Researcher: The target is Fold protein, possibly just one domain of it. Where does our antibody Fv sit?

Target sequence: MLTEYACTRRELSCIIGNLFTEIEPPCERCGAADVLTISGTTYTGARAVLTVTEHGFTFDGDPAEVARIRERRCLK

Starting VH and VL: VH: QITLKESGPTLVKPTQTLTLTCTVSGFSVSKNLIHWIRQPPGKALEWLGVINPDGDAYYNAAFMSRLTITKDNSKNQVVLTMNNMDPVDTATYYCARFKYIKGKKDYWGQGTLVTVSS VL: DIQMTQSPSSLSASVGDRVTITCKASQDIRKWVAWYQQKPGKAPKLLIYDASKRQTGVPDRFSGSGYGTDFTFTISSLQPEDIATYFCQQDSSLPLTFGQGTKLEIK

Predicted starting complex, target first:
């Protein structure tokens, strides 16, 4: 499920830092646009992809995972 | 060398509580997700739940009312507790770490058969 | 919950044959499929992850493909040591779910 989010850069940094337990290394044969894409395993054990956008990010995964982080970690 | 080993009782009476311990060597449970999966004889694998590095557990809703997963980082152990056991819960129980990264492997314990019988 | 429907449930083939097993997901799971081999009395062994990537140390004869809901696992030339049960697993969302498996036998 692809979901779009609007957020500040500070909130984005918090979400990225708390969402993934393990991130796939960048693709060696891919261009610079892939540095805006993070793929890996989340803290629930599911796989997901996050792509940075101008005003926030898109998330290809379970929206509840983002909601959990916003609710528990990124309210401060 | 990385190992996971399940230990605990192999025979449990109906209504009793099952407690299984996954003892991990070669990596830290404080930095890795540990999953519990079971397999009834001749049937498909069933995912029970997972505990993450922060100590938060996530459960299969089918088992959530009677299932608890905890861990002790200092002992590098993860503990499964399942209340109110029934003969349908007879299965081989596994703990596992999944790694889906080039150059890494997933690791499963050898499994322990738990029989629930009068 | 995402259901993984695997076919066939059993399969008999000769050494050297091409073997194909399929899984269908009840909803779009992108590439988030793994394929496992399990021999009697043993824990499952990961062969394929992310639909098409071979795990370290897995022979070239094992491959996978698919995206979305329809996934295929192939053994290009069956070997005697490939007798096992094979199953798919999705890790797109919790709970993680598994196919019921395909029991592979040699004729």

Modeller: It lies across strands and neighbouring loops and helices, on a surface that mixes acidic and basic residues. All structures and binding effects here are computed, not measured. Numbering runs sequentially along each chain.

Researcher: What does VH Y58->F do in CDR-H2?

Modeller: It is predicted to be harmless but no gain, so the start remains the incumbent. Tyrosine touches target T44 and R68, hydrogen-bonding to the latter. Phenylalanine keeps only T44, and VH P53 loses target T21. The hydroxyl appears dispensable.

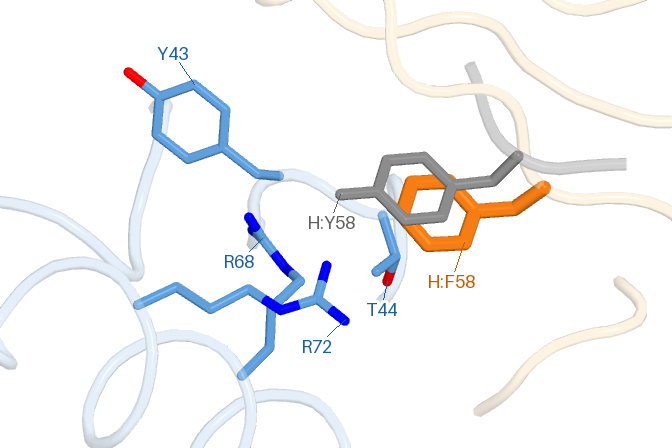
VH Y58->F, with the old side chain gray, the new one orange, and target Y43, T44, R68 and R72 blue. Only one of the repeated predictions is pictured each time, with dashes for its possible hydrogen bonds; the text follows the consensus of the predictions, so the two can differ.

Researcher: And VH L33->P in CDR-H1?

Modeller: Computed binding goes down sharply. Leucine rests against target T21 and G45, while the variant has no reliable placement. Proline may remove that packing or distort the backbone.

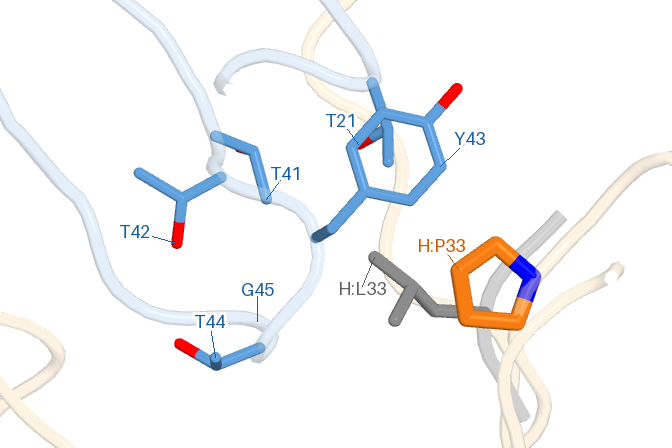
VH L33->P, overlaid on the earlier design's pose, with target T21, T41, T42, Y43, T44 and G45.

Researcher: What about VH N52->Q together with VH D54->K, in CDR-H2?

Modeller: The pair is predicted to bind far worse. Both original residues touch target Y43; N52 hydrogen-bonds to its backbone, and D54 forms a salt bridge with target R73. The variant's pose is uncertain, and this comparison cannot separate the changes.

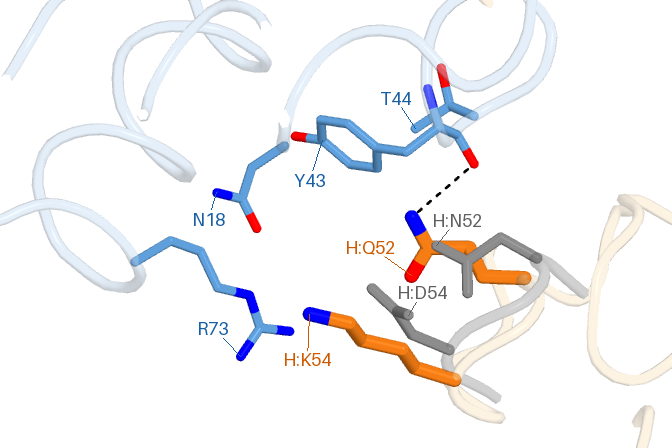
VH N52->Q and D54->K with target N18, Y43, T44 and R73.

Researcher: How does VL S92->D fare in CDR-L3?

Modeller: It is predicted to be very harmful. Serine only grazes target A46 and R47, and no dependable pose emerges for aspartate, so the contacts leave the loss unexplained.

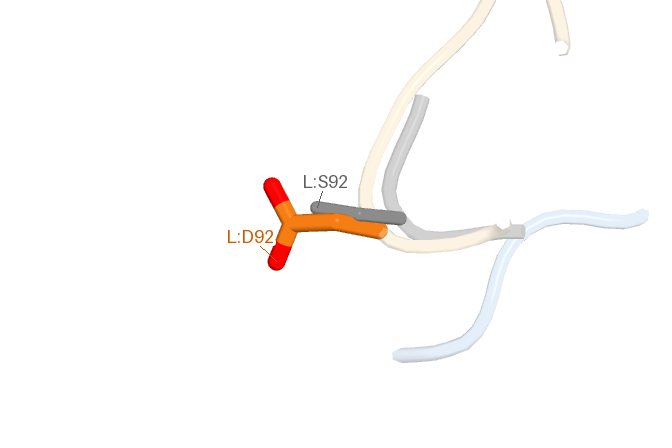
VL S92->D, with no target residue near enough to draw.

Researcher: And VH D56->F in CDR-H2?

Modeller: This variant is predicted to bind more weakly. Aspartate pairs with the positive charge of target R72, which phenylalanine cannot do. That is a plausible cause, though the new geometry is unclear.

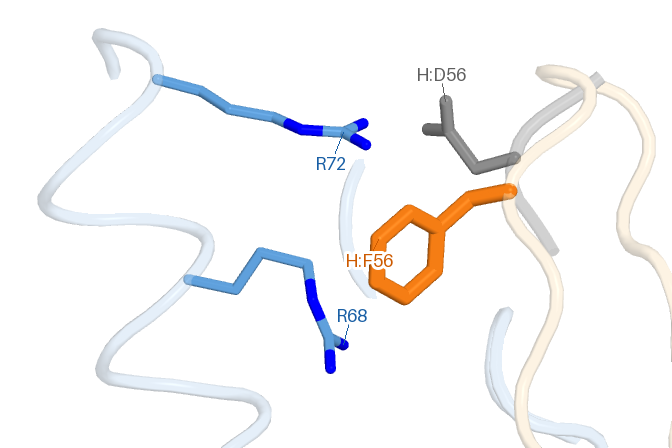
VH D56->F with target R68 and R72.

Researcher: What happens with VH Y100->F in CDR-H3?

Modeller: Computed binding is about level, and the incumbent stays. Either ring lies against target R47, suggesting that the hydroxyl adds little. Elsewhere, VH P53 loses contact with target T21.

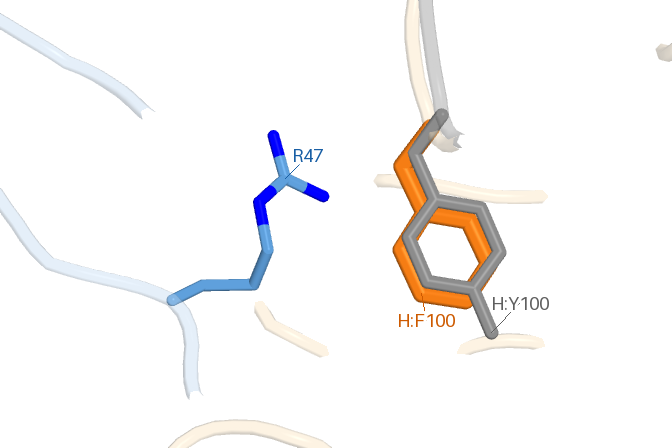
VH Y100->F with target R47.

Researcher: And VH Y58->R?

Modeller: It is predicted to bind much more weakly. The ring that meets target T44 and R68 is gone, and the variant cannot be placed reliably. Since phenylalanine is tolerated, losing the ring or adding positive charge near R68 may be responsible.

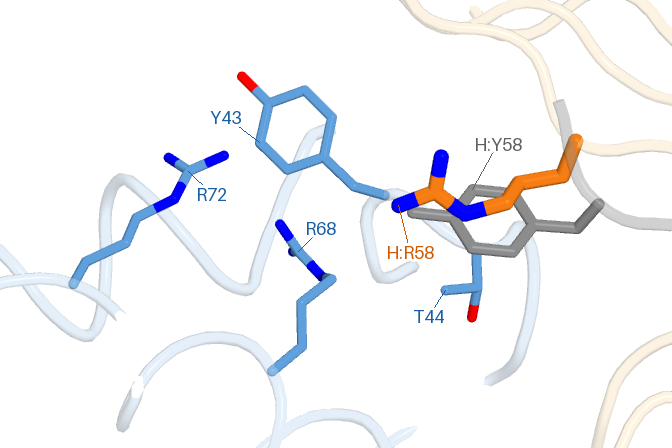
VH Y58->R with target Y43, T44, R68 and R72.

Researcher: What about VL S92->P?

Modeller: Computed binding drops steeply. Serine's faint contacts hardly account for that, and the new pose is unresolved. Proline and aspartate might each unsettle this loop, where neighbouring VL D91 makes a backbone hydrogen bond with target R47.

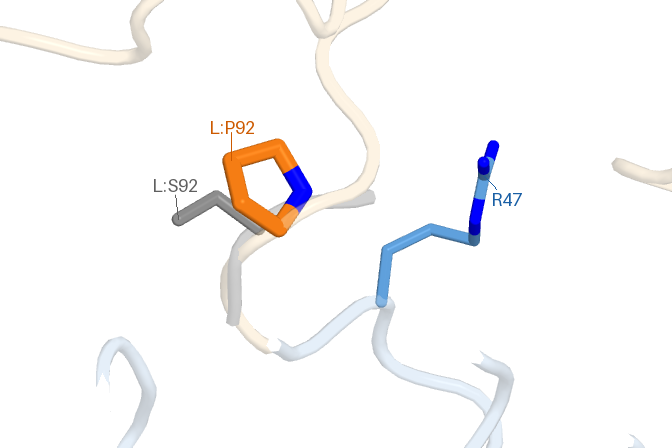
VL S92->P with target R47.

Researcher: How about VH P53->F in CDR-H2?

Modeller: The change is predicted to be harmful. Proline fits against target T21 and Y43. A bulky ring may crowd them or reshape the loop, but there is no trustworthy pose to check.

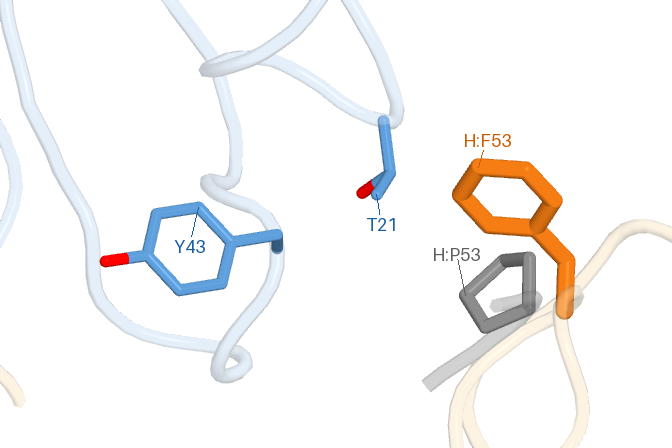
VH P53->F with target T21 and Y43.

Researcher: And VL W32->E in CDR-L1?

Modeller: It is predicted to bind far worse. Tryptophan covers target R47 and V49, whereas glutamate's placement is uncertain. An opposite charge near R47 apparently cannot replace a broad aromatic face.

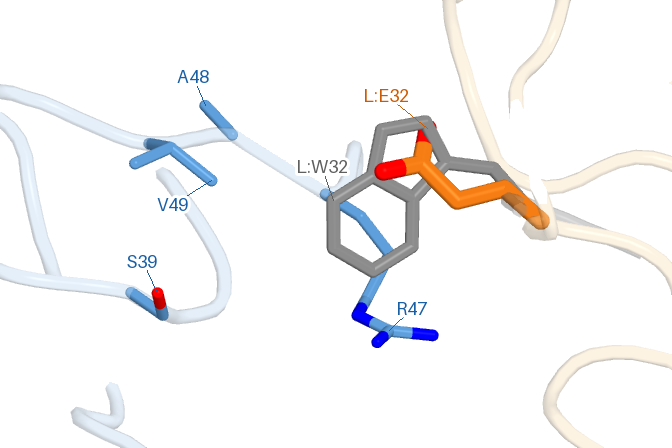
VL W32->E with target S39, R47, A48 and V49.

Researcher: What does VH D54->K do alone?

Modeller: It is predicted to bind more tightly and becomes the incumbent. Lysine keeps the packing against target Y43 but gives up the R73 salt bridge. VL W32 gains target A48, while VH L33 loses target G45 and VH P53 loses target T21. These shifts do not clearly explain the gain. The result does suggest that the earlier pair suffers from VH N52->Q, alone or in combination, perhaps because glutamine is too long for the backbone hydrogen bond.

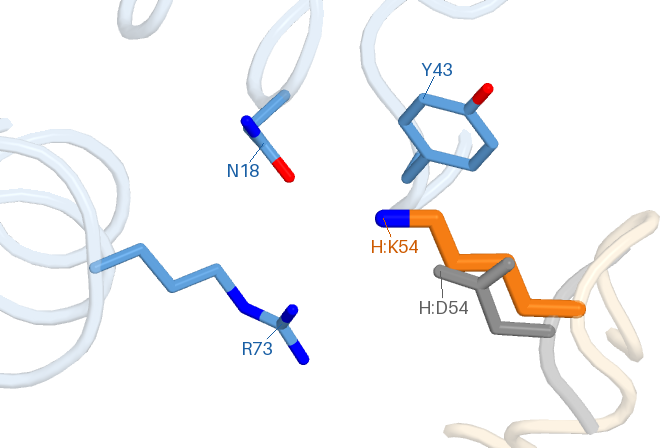
VH D54->K with target N18, Y43 and R73.

Researcher: On that background, what about VL D91->T in CDR-L3?

Modeller: Computed binding goes up, and the change is carried forward. Both residues lean on target R47 and share a backbone-to-backbone hydrogen bond with it, so the contacts offer no explanation. A negative charge seems unnecessary here.

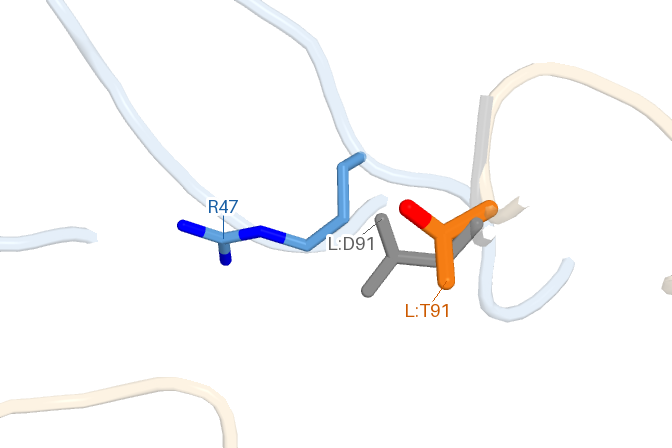
VL D91->T with target R47.

Researcher: And VH I101->L in CDR-H3, together with VL R30->N in CDR-L1?

Modeller: The pair is predicted to be helpful, and both join the incumbent. Isoleucine touches target E22, while leucine also reaches E24. Asparagine trades arginine's salt bridge to target D60 for hydrogen bonds to D60 and the target M1 backbone, packing against both. VL S93 gains a hydrogen bond to target D62, and VH Y100 loses a backbone hydrogen bond to target R47. The new polar network may help, but neither change can be credited separately.

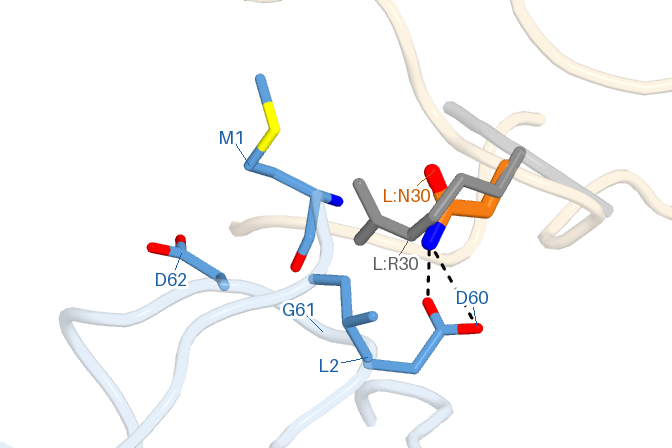
VL R30->N with target M1, L2, D60, G61 and D62.

Researcher: What does VL S92->F do?

Modeller: This variant is predicted to bind better and takes over as incumbent. Where serine just brushes target A46, R47 and D62, phenylalanine settles against M1, G61 and D62. VH V50 also gains contact with target T44. The ring probably fills unused space without aspartate's charge or proline's backbone constraint.

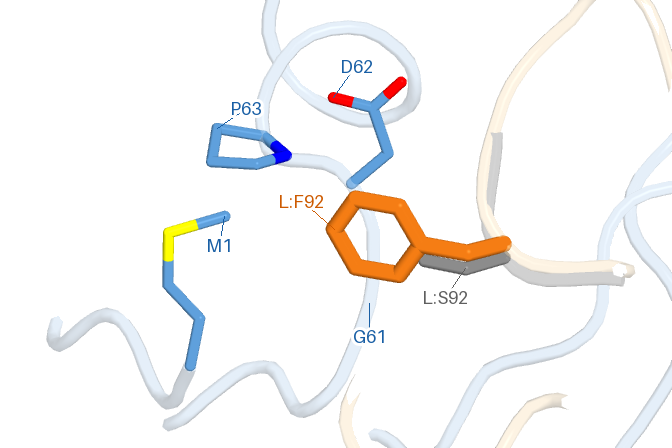
VL S92->F with target M1, G61, D62 and P63.

Researcher: And VH Y58->Q?

Modeller: Computed binding goes down, so tyrosine stays. Glutamine keeps target T44 but loses R68. VH V50 also parts from T44, and VH D56 loses its salt bridge, which in the incumbent is with target R73. Taken with phenylalanine and arginine, this suggests the position prefers an aromatic ring.

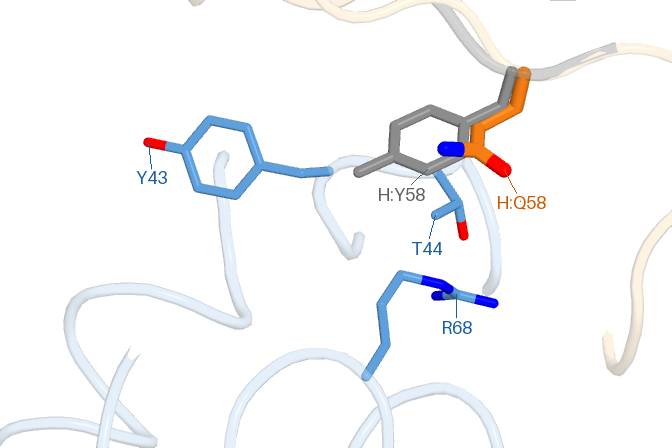
VH Y58->Q with target Y43, T44 and R68.

Researcher: Which design comes out best overall?

Modeller: The one carrying VH D54->K and I101->L with VL R30->N, D91->T and S92->F. It is predicted to bind far more tightly than the start, and its interface is modelled with confidence.

Final VH and VL: VH: QITLKESGPTLVKPTQTLTLTCTVSGFSVSKNLIHWIRQPPGKALEWLGVINPKGDAYYNAAFMSRLTITKDNSKNQVVLTMNNMDPVDTATYYCARFKYLKGKKDYWGQGTLVTVSS VL: DIQMTQSPSSLSASVGDRVTITCKASQDINKWVAWYQQKPGKAPKLLIYDASKRQTGVPDRFSGSGYGTDFTFTISSLQPEDIATYFCQQTFSLPLTFGQGTKLEIK

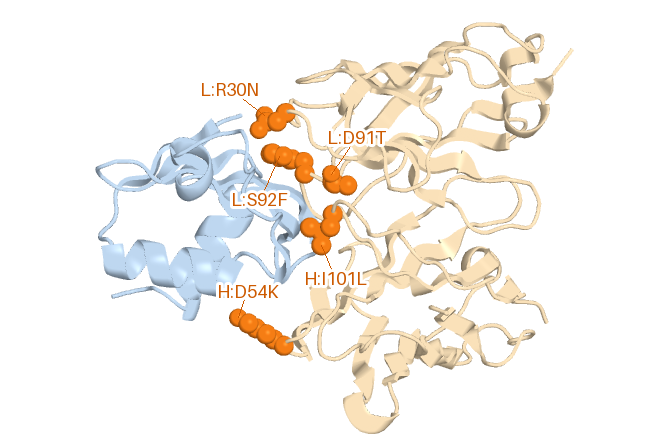
The final complex, with the target pale blue, the binder pale orange, and side chains that differ from the start as orange spheres.

Researcher: So what does this target want from a binder?

Modeller: Around target Y43 and T44, the predictions favor a short amide at VH 52, proline at VH 53 and an aromatic ring at VH 58, with VH L33 against nearby target T21. They prefer lysine to aspartate at VH 54, despite the positive target R73 close by, and keep VH D56 as that arginine's partner.

Around target R47, they favor rings at VL 32 and VH 100 and threonine at VL 91. Salt bridges from VL D50, VL K53 and VH K99 reach target R47, E24 and E22 respectively, though no variant tests them. At target M1 and the D60 to D62 loop, they favor phenylalanine at VL 92, plus hydrogen-bonding asparagine at VL 30 when paired with VH L101.

They argue against proline at VH 33 or VL 92, acids at VL 32 or VL 92, phenylalanine at VH 53 or VH 56, arginine or glutamine at VH 58, and probably a longer amide at VH 52.